Scientist: The starting design is a 63-residue minibinder: GPPEVEEVERSVEINGRRYRLTFFLMRDGELLFNLIKPPEMTEEEFYEFRQAAREIAEEWRRQ

Its target is a bacterial aspartokinase, possibly a single domain of it: MRYKVKLRVLSSFEELTDEAGTLVCDEEDIMESNAVAGVAYSRDEAKMTLTSVADRPGIAAAIFGPLAEAGVNVDMIVQNISEEGRTDMTFSCPNDQVLRAERAMAEAKARGDISFDDLVTDQGVAKVSVVGIGMRSHAGVAAQMFKALAAENVNIKVITTSEIKISVLIDRKYMELAVQALHDAFGLEKTAA

In silico complex, binder last:
């Protein structure tokens, strides 16, 4: 006779996010809930890319440590694939923190702590997230999210996933369309403005 | 319509521990993955993980 316990939820240390911990639920809630609870958005975001970063152990800390010290609210941290031992590293932050981020990266480069070609900034993006509790199969939710956005011809520039949310960066001009499409796709009641 | 973004999931073993590798095939053909270090992973292990991710993604791309 097999007894199921929620140890998987308590021991999910293989992938952690900046968000606080794993929500502990009883087994019944987990089996019934893979549902999106809401859609969040942030209109005034920037996408910042360090191009051709010389990769090494500790490079992420060398980049994001100084950003945190400068008070930059870094999110959506991704790396693209490169065959040359140099890679592009991308993050998002609020638009009003771009100048601080630029200064912190220039100073880190001047100190010799990091090596990169350029810091490229796109201030015309918005962050849209689907948020849930007990999103155990984020792959299924992610596929639904991507399908809904593709159906509206909304191009996704960056994706990040965690146990509690899936976030994308999109062109700001499509933010309202994307939010509506995701509300419809996940069956969420839209609050009247 | 435009091609859908594809999520690809693999497993990577570093020093006897298994880690989930998730990467995304973007519409333009780029492969992206999260750059968030698990707290228990050392910086050297995280570098290994990212190199393994690159190798797996490049093998996948060649298909």

How does the binder sit?

Colleague: Every structure and binding effect here is predicted, and none is measured. Binder Leu31, Phe33 and Leu35, in and just after its third strand, form backbone hydrogen bonds with target Ile81, Gln79 and Ile77. Binder Val5, Phe24 and Met26 cover a hydrophobic patch of target Phe146, Ile156 and Ile159. The binder's helix meets the target loop from Asp55 to Gly58, where binder Arg50 forms a salt bridge with target Asp55.

Scientist: What does E43K+R61K do?

Colleague: It is computed to be strongly unfavorable. In the binder's helix, Glu43 rested against target Gly58 and Arg61 grazed target Ile81. The variant has no reliable placement. Reversing the charge at 43 is chemically more drastic, but neither change is isolated.

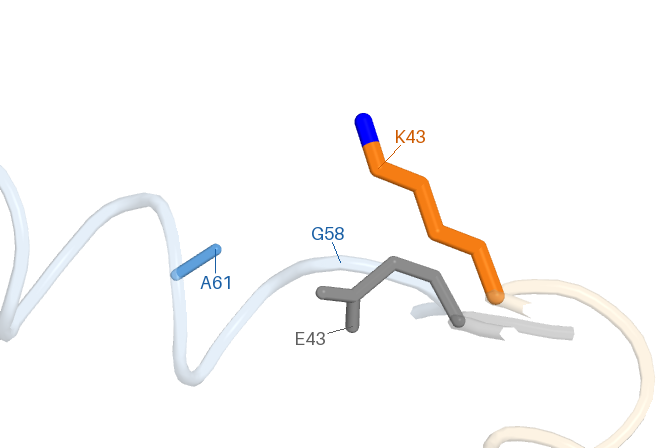
E43K, overlaid on the earlier pose, has the old side chain in gray, the new in orange, and target Gly58 and Ala61 in blue. Here and below, any dashes link polar atoms that lie close in one sampled model; the discussion ignores those that don't recur across predictions.

Scientist: And Y47W+R61A?

Colleague: By the model, it is less likely to bind than the start. Tryptophan covers target Asp55, Arg56 and Pro57 as tyrosine did, while alanine makes no lasting contact. The binder shifts, its Glu43 leaving target Gly58 and its Gln51 losing a hydrogen bond to target Asp55.

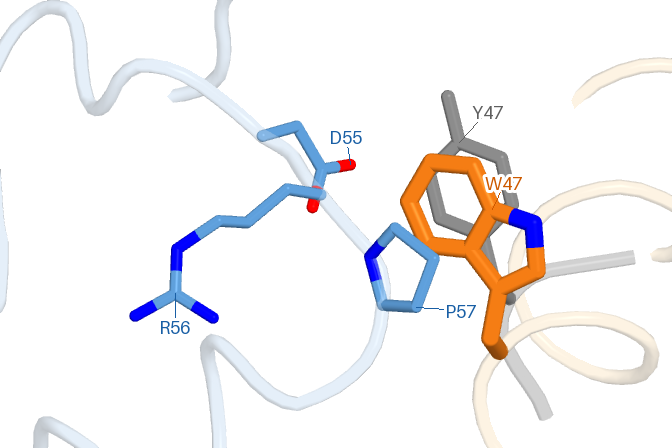
Y47W is shown beside target Asp55, Arg56 and Pro57.

Scientist: What about L32F, in the third strand?

Colleague: That is computed to be unfavorable. Leucine lay against target Asn80, and phenylalanine also reaches target Val78, Val158 and Ile159. The binder moves, however, so the extra contact may come at the expense of overall fit.

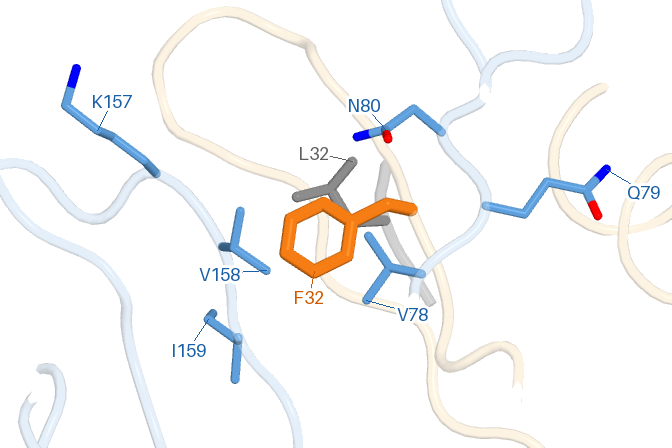
L32F appears with target Val78, Asn80, Val158 and Ile159.

Scientist: How does E7G+Y47F fare?

Colleague: The model makes it less likely to bind. Glycine gives up most of the first-strand glutamate's contact with target Ala139, which binder Glu9 takes over as the pose shifts. Phenylalanine keeps tyrosine's loop partners. A floppier strand or the missing hydroxyl could be responsible.

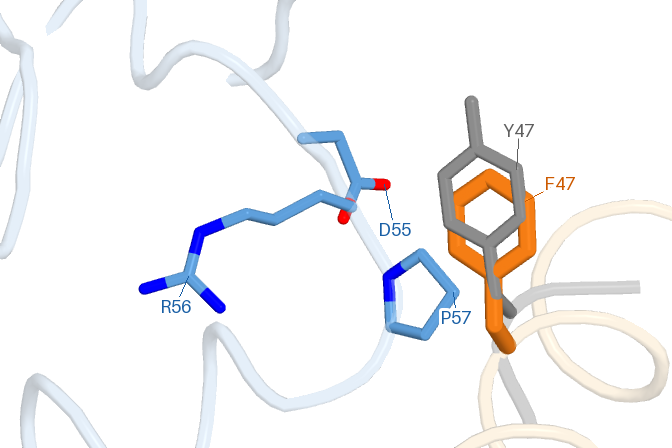
Y47F is drawn against target Asp55, Arg56 and Pro57.

Scientist: And L35W+R54E?

Colleague: The pair is computed to be unfavorable. Tryptophan reaches target Ala60 and Phe64, but the binder shifts and loses the backbone bond to target Ile77. On the helix, glutamate keeps arginine's contact with target Ile81 and gains hydrogen bonds to target Gln79 and Ser82, yet brings a like charge near target Asp55. Either cost might outweigh the gains.

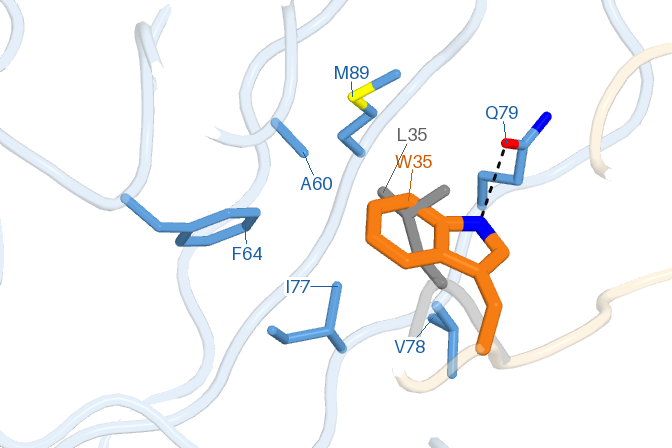
L35W is shown among target Ala60, Phe64, Ile77, Val78, Gln79 and Met89.

Scientist: What happens with F24I?

Colleague: Binding is less likely, by the model. This second-strand phenylalanine lay against target Phe146, Ile159 and Thr161, and with isoleucine no dependable pose emerges. Being hydrophobic is apparently not enough, and the ring's reach may matter.

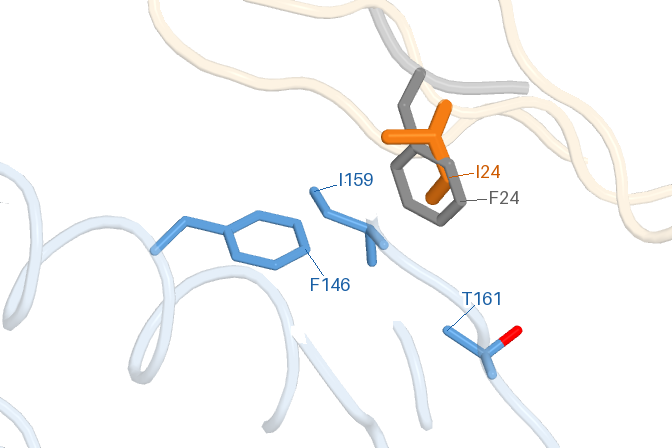
F24I appears beside target Phe146, Ile159 and Thr161.

Scientist: And F46A, in the helix?

Colleague: It is computed to be unfavorable. The phenylalanine only brushed target Ala60, and alanine has no stable contact. Binder Ile36 gains contact with target Ile77, but binder Leu31 stops packing against target Ile81 and binder Arg50 loses its hydrogen bond to target Gln79. Perhaps the ring supports the binder's own fold.

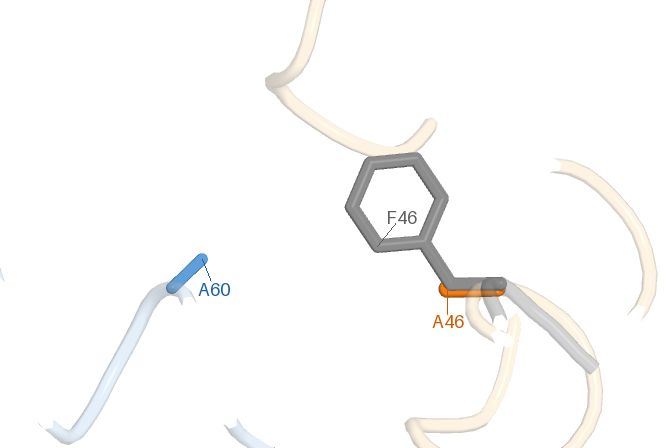
F46A is shown near target Ala60.

Scientist: What of E4I+F33Y?

Colleague: This variant is much less likely to bind, by the model, and cannot be placed with confidence. Binder Glu4, in a loop, skimmed target Ala150, while binder Phe33 lay against target Gln79 and Ile81. An added hydroxyl may fit poorly there, though the changes cannot be separated.

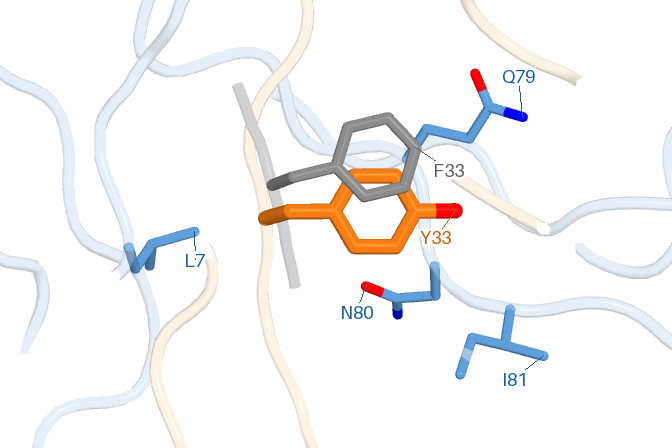
F33Y is drawn with target Leu7, Gln79, Asn80 and Ile81.

Scientist: How about R54H?

Colleague: It is computed to be about neutral, so the start remains the best design so far. Histidine keeps the contact with target Ile81 and hydrogen-bonds to target Gln79, while binder Arg50 loses its bond to that residue. The gain and loss may cancel.

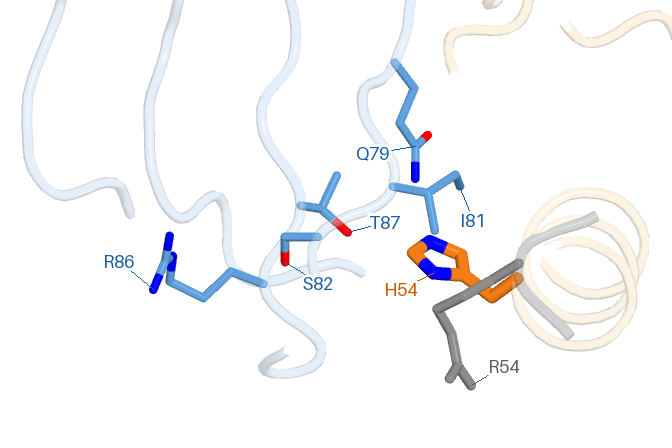
R54H appears with target Gln79, Ile81, Ser82, Arg86 and Thr87.

Scientist: And N34F+L35E?

Colleague: That is computed to be highly unfavorable, with no trustworthy pose. Binder Asn34 hydrogen-bonded to the backbone of target Thr161, and binder Leu35 nestled against target Ile77, Val78 and Met89. Phenylalanine's side chain cannot make that bond, and glutamate would put charge among greasy residues. Either could be the cause.

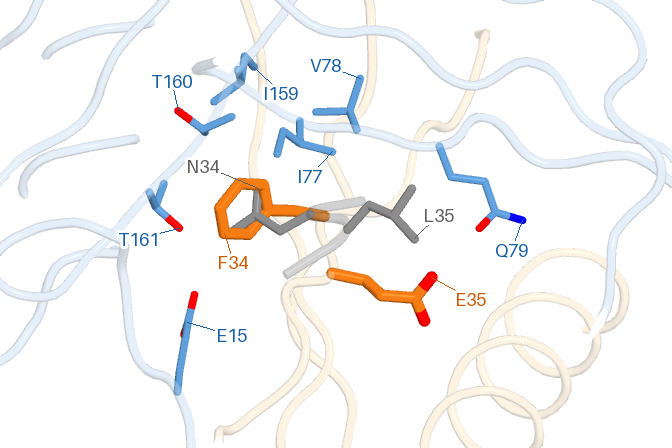
N34F+L35E is overlaid on the earlier pose near target Ile77, Val78, Gln79 and Thr161.

Scientist: What does F24L+N34L give?

Colleague: By the model, binding becomes far less likely, and the placement is uncertain. The variant removes both the ring against target Phe146 and the amide bonded to target Thr161, so both losses may contribute.

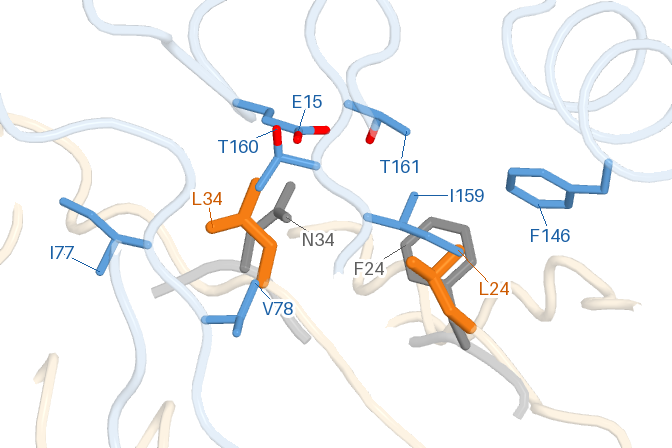
F24L+N34L is overlaid on the earlier pose beside target Phe146, Ile159, Thr160 and Thr161.

Scientist: And E4Y+L32S?

Colleague: It is computed to be strongly favorable and becomes the best design so far. Tyrosine lies against target Lys147, and serine hydrogen-bonds to target Asn80, which leucine merely touched, although binder Leu31 loses its packing against target Ile81. A small polar group plausibly suits that asparagine, but the credit belongs to the pair.

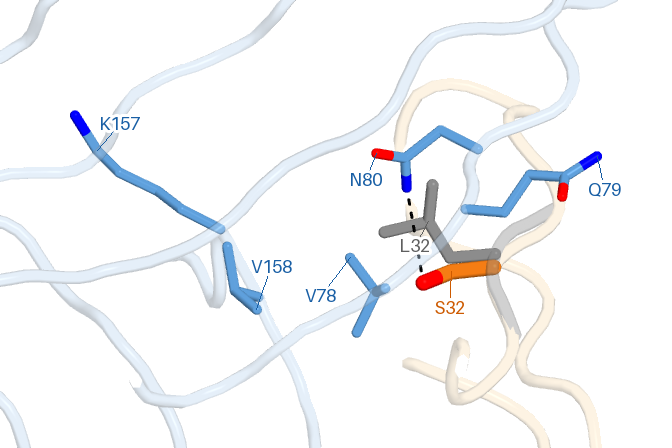
L32S is shown with target Val78, Gln79, Asn80, Lys157 and Val158.

Scientist: On that background, what does L31Y+N34F do?

Colleague: The model rates it much less likely to bind and finds no convincing pose. Binder Leu31 paired with the backbone of target Ile81, while binder Asn34 touched target Thr160 and bonded to target Thr161. Losing that amide is again a suspect, though it is never removed alone.

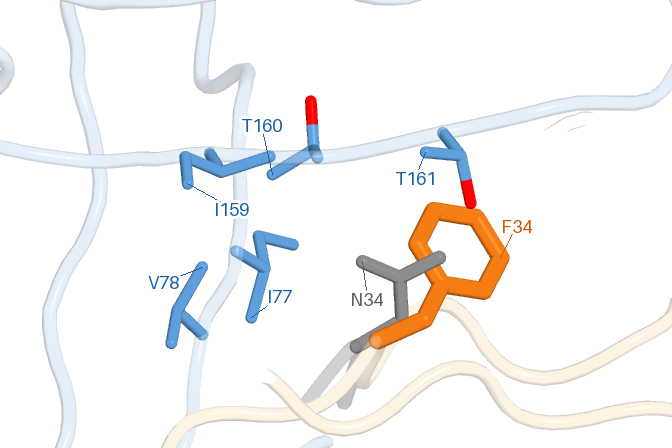
N34F appears among target Ile77, Val78, Ile159, Thr160 and Thr161.

Scientist: And F46K?

Colleague: It is computed to be very unfavorable, leaving the binder without a reliable position. The phenylalanine's faint contact with target Ala60 doesn't explain that. As with alanine, the binder's internal packing may suffer, here with a charge to accommodate too.

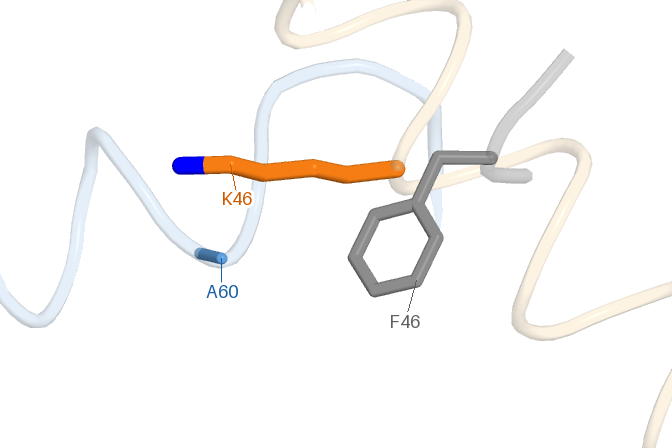
F46K is drawn near target Ala60.

Scientist: What about N34Q?

Colleague: This variant is more likely to bind, by the model, and is now the best design so far. Like asparagine, glutamine touches target Thr160 and hydrogen-bonds to the backbone of target Thr161. The contacts don't explain the gain, though a longer amide might reach with less strain.

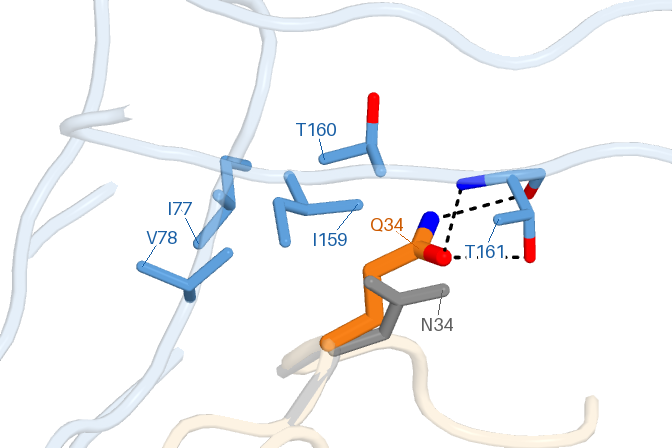
N34Q is shown among target Ile77, Val78, Ile159, Thr160 and Thr161.

Scientist: And adding V5P+E7M?

Colleague: Together they are computed to be favorable, and both are kept. Proline holds valine's contacts with target Phe146, Ile156 and Ile159 and may stiffen the binder's loop. Where glutamate grazed target Ala142, methionine settles against target His138, Ala139 and Ala142, a surface that may suit an uncharged chain. Binder Tyr4 also gains target Ala150, and binder Leu35 gains target Ala60. Each change's share is unknown.

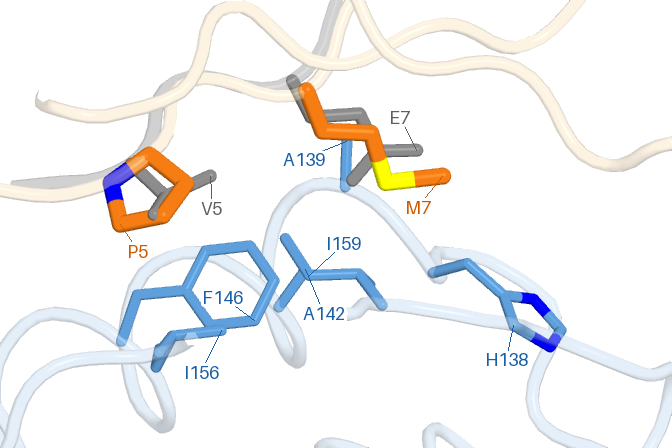
V5P+E7M appears with target His138, Ala139, Ala142, Phe146, Ile156 and Ile159.

Scientist: Which design is best overall?

Colleague: The one carrying E4Y+V5P+E7M+L32S+N34Q, which has a confidently predicted interface and is, by the model, far more likely to bind than the start: GPPYPEMVERSVEINGRRYRLTFFLMRDGELSFQLIKPPEMTEEEFYEFRQAAREIAEEWRRQ

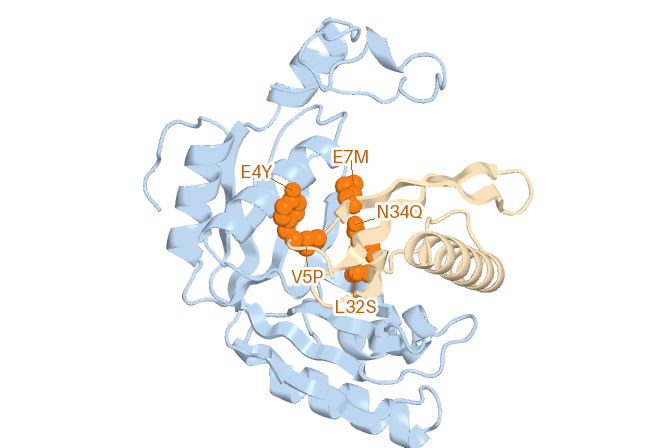
The whole final complex shows the target in pale blue, the binder in pale orange, and side chains that differ from the start as orange spheres.

Scientist: So what does this target want from a binder?

Colleague: The predictions favor a strand paired with target Ile77, Gln79 and Ile81, with hydrophobic Phe33 and Leu35 on the binder. Between its nonpolar residues, they favor a small hydrogen-bonding side chain at 32 for target Asn80 and an amide at 34, preferably glutamine, for target Thr161.

They also favor covering the surface around target Ala142, Phe146 and Ile159 with binder Tyr4, Pro5, Met7, Phe24 and Met26, although the gains at 4, 5, 7 and 32 come only from paired changes. Binder Glu43, Tyr47, Arg50 and Gln51 hold the target's Asp55 loop, and position 54 accepts arginine or histidine.

The model disfavors replacing binder Phe24 or Phe46, even though the latter hardly meets the target, and putting a bulky ring at 32. Less certainly, it argues against a hydrophobic residue at 34, charge or extra bulk at 35, and an acid near target Asp55. Added contacts that shift the whole binder bring no predicted benefit here.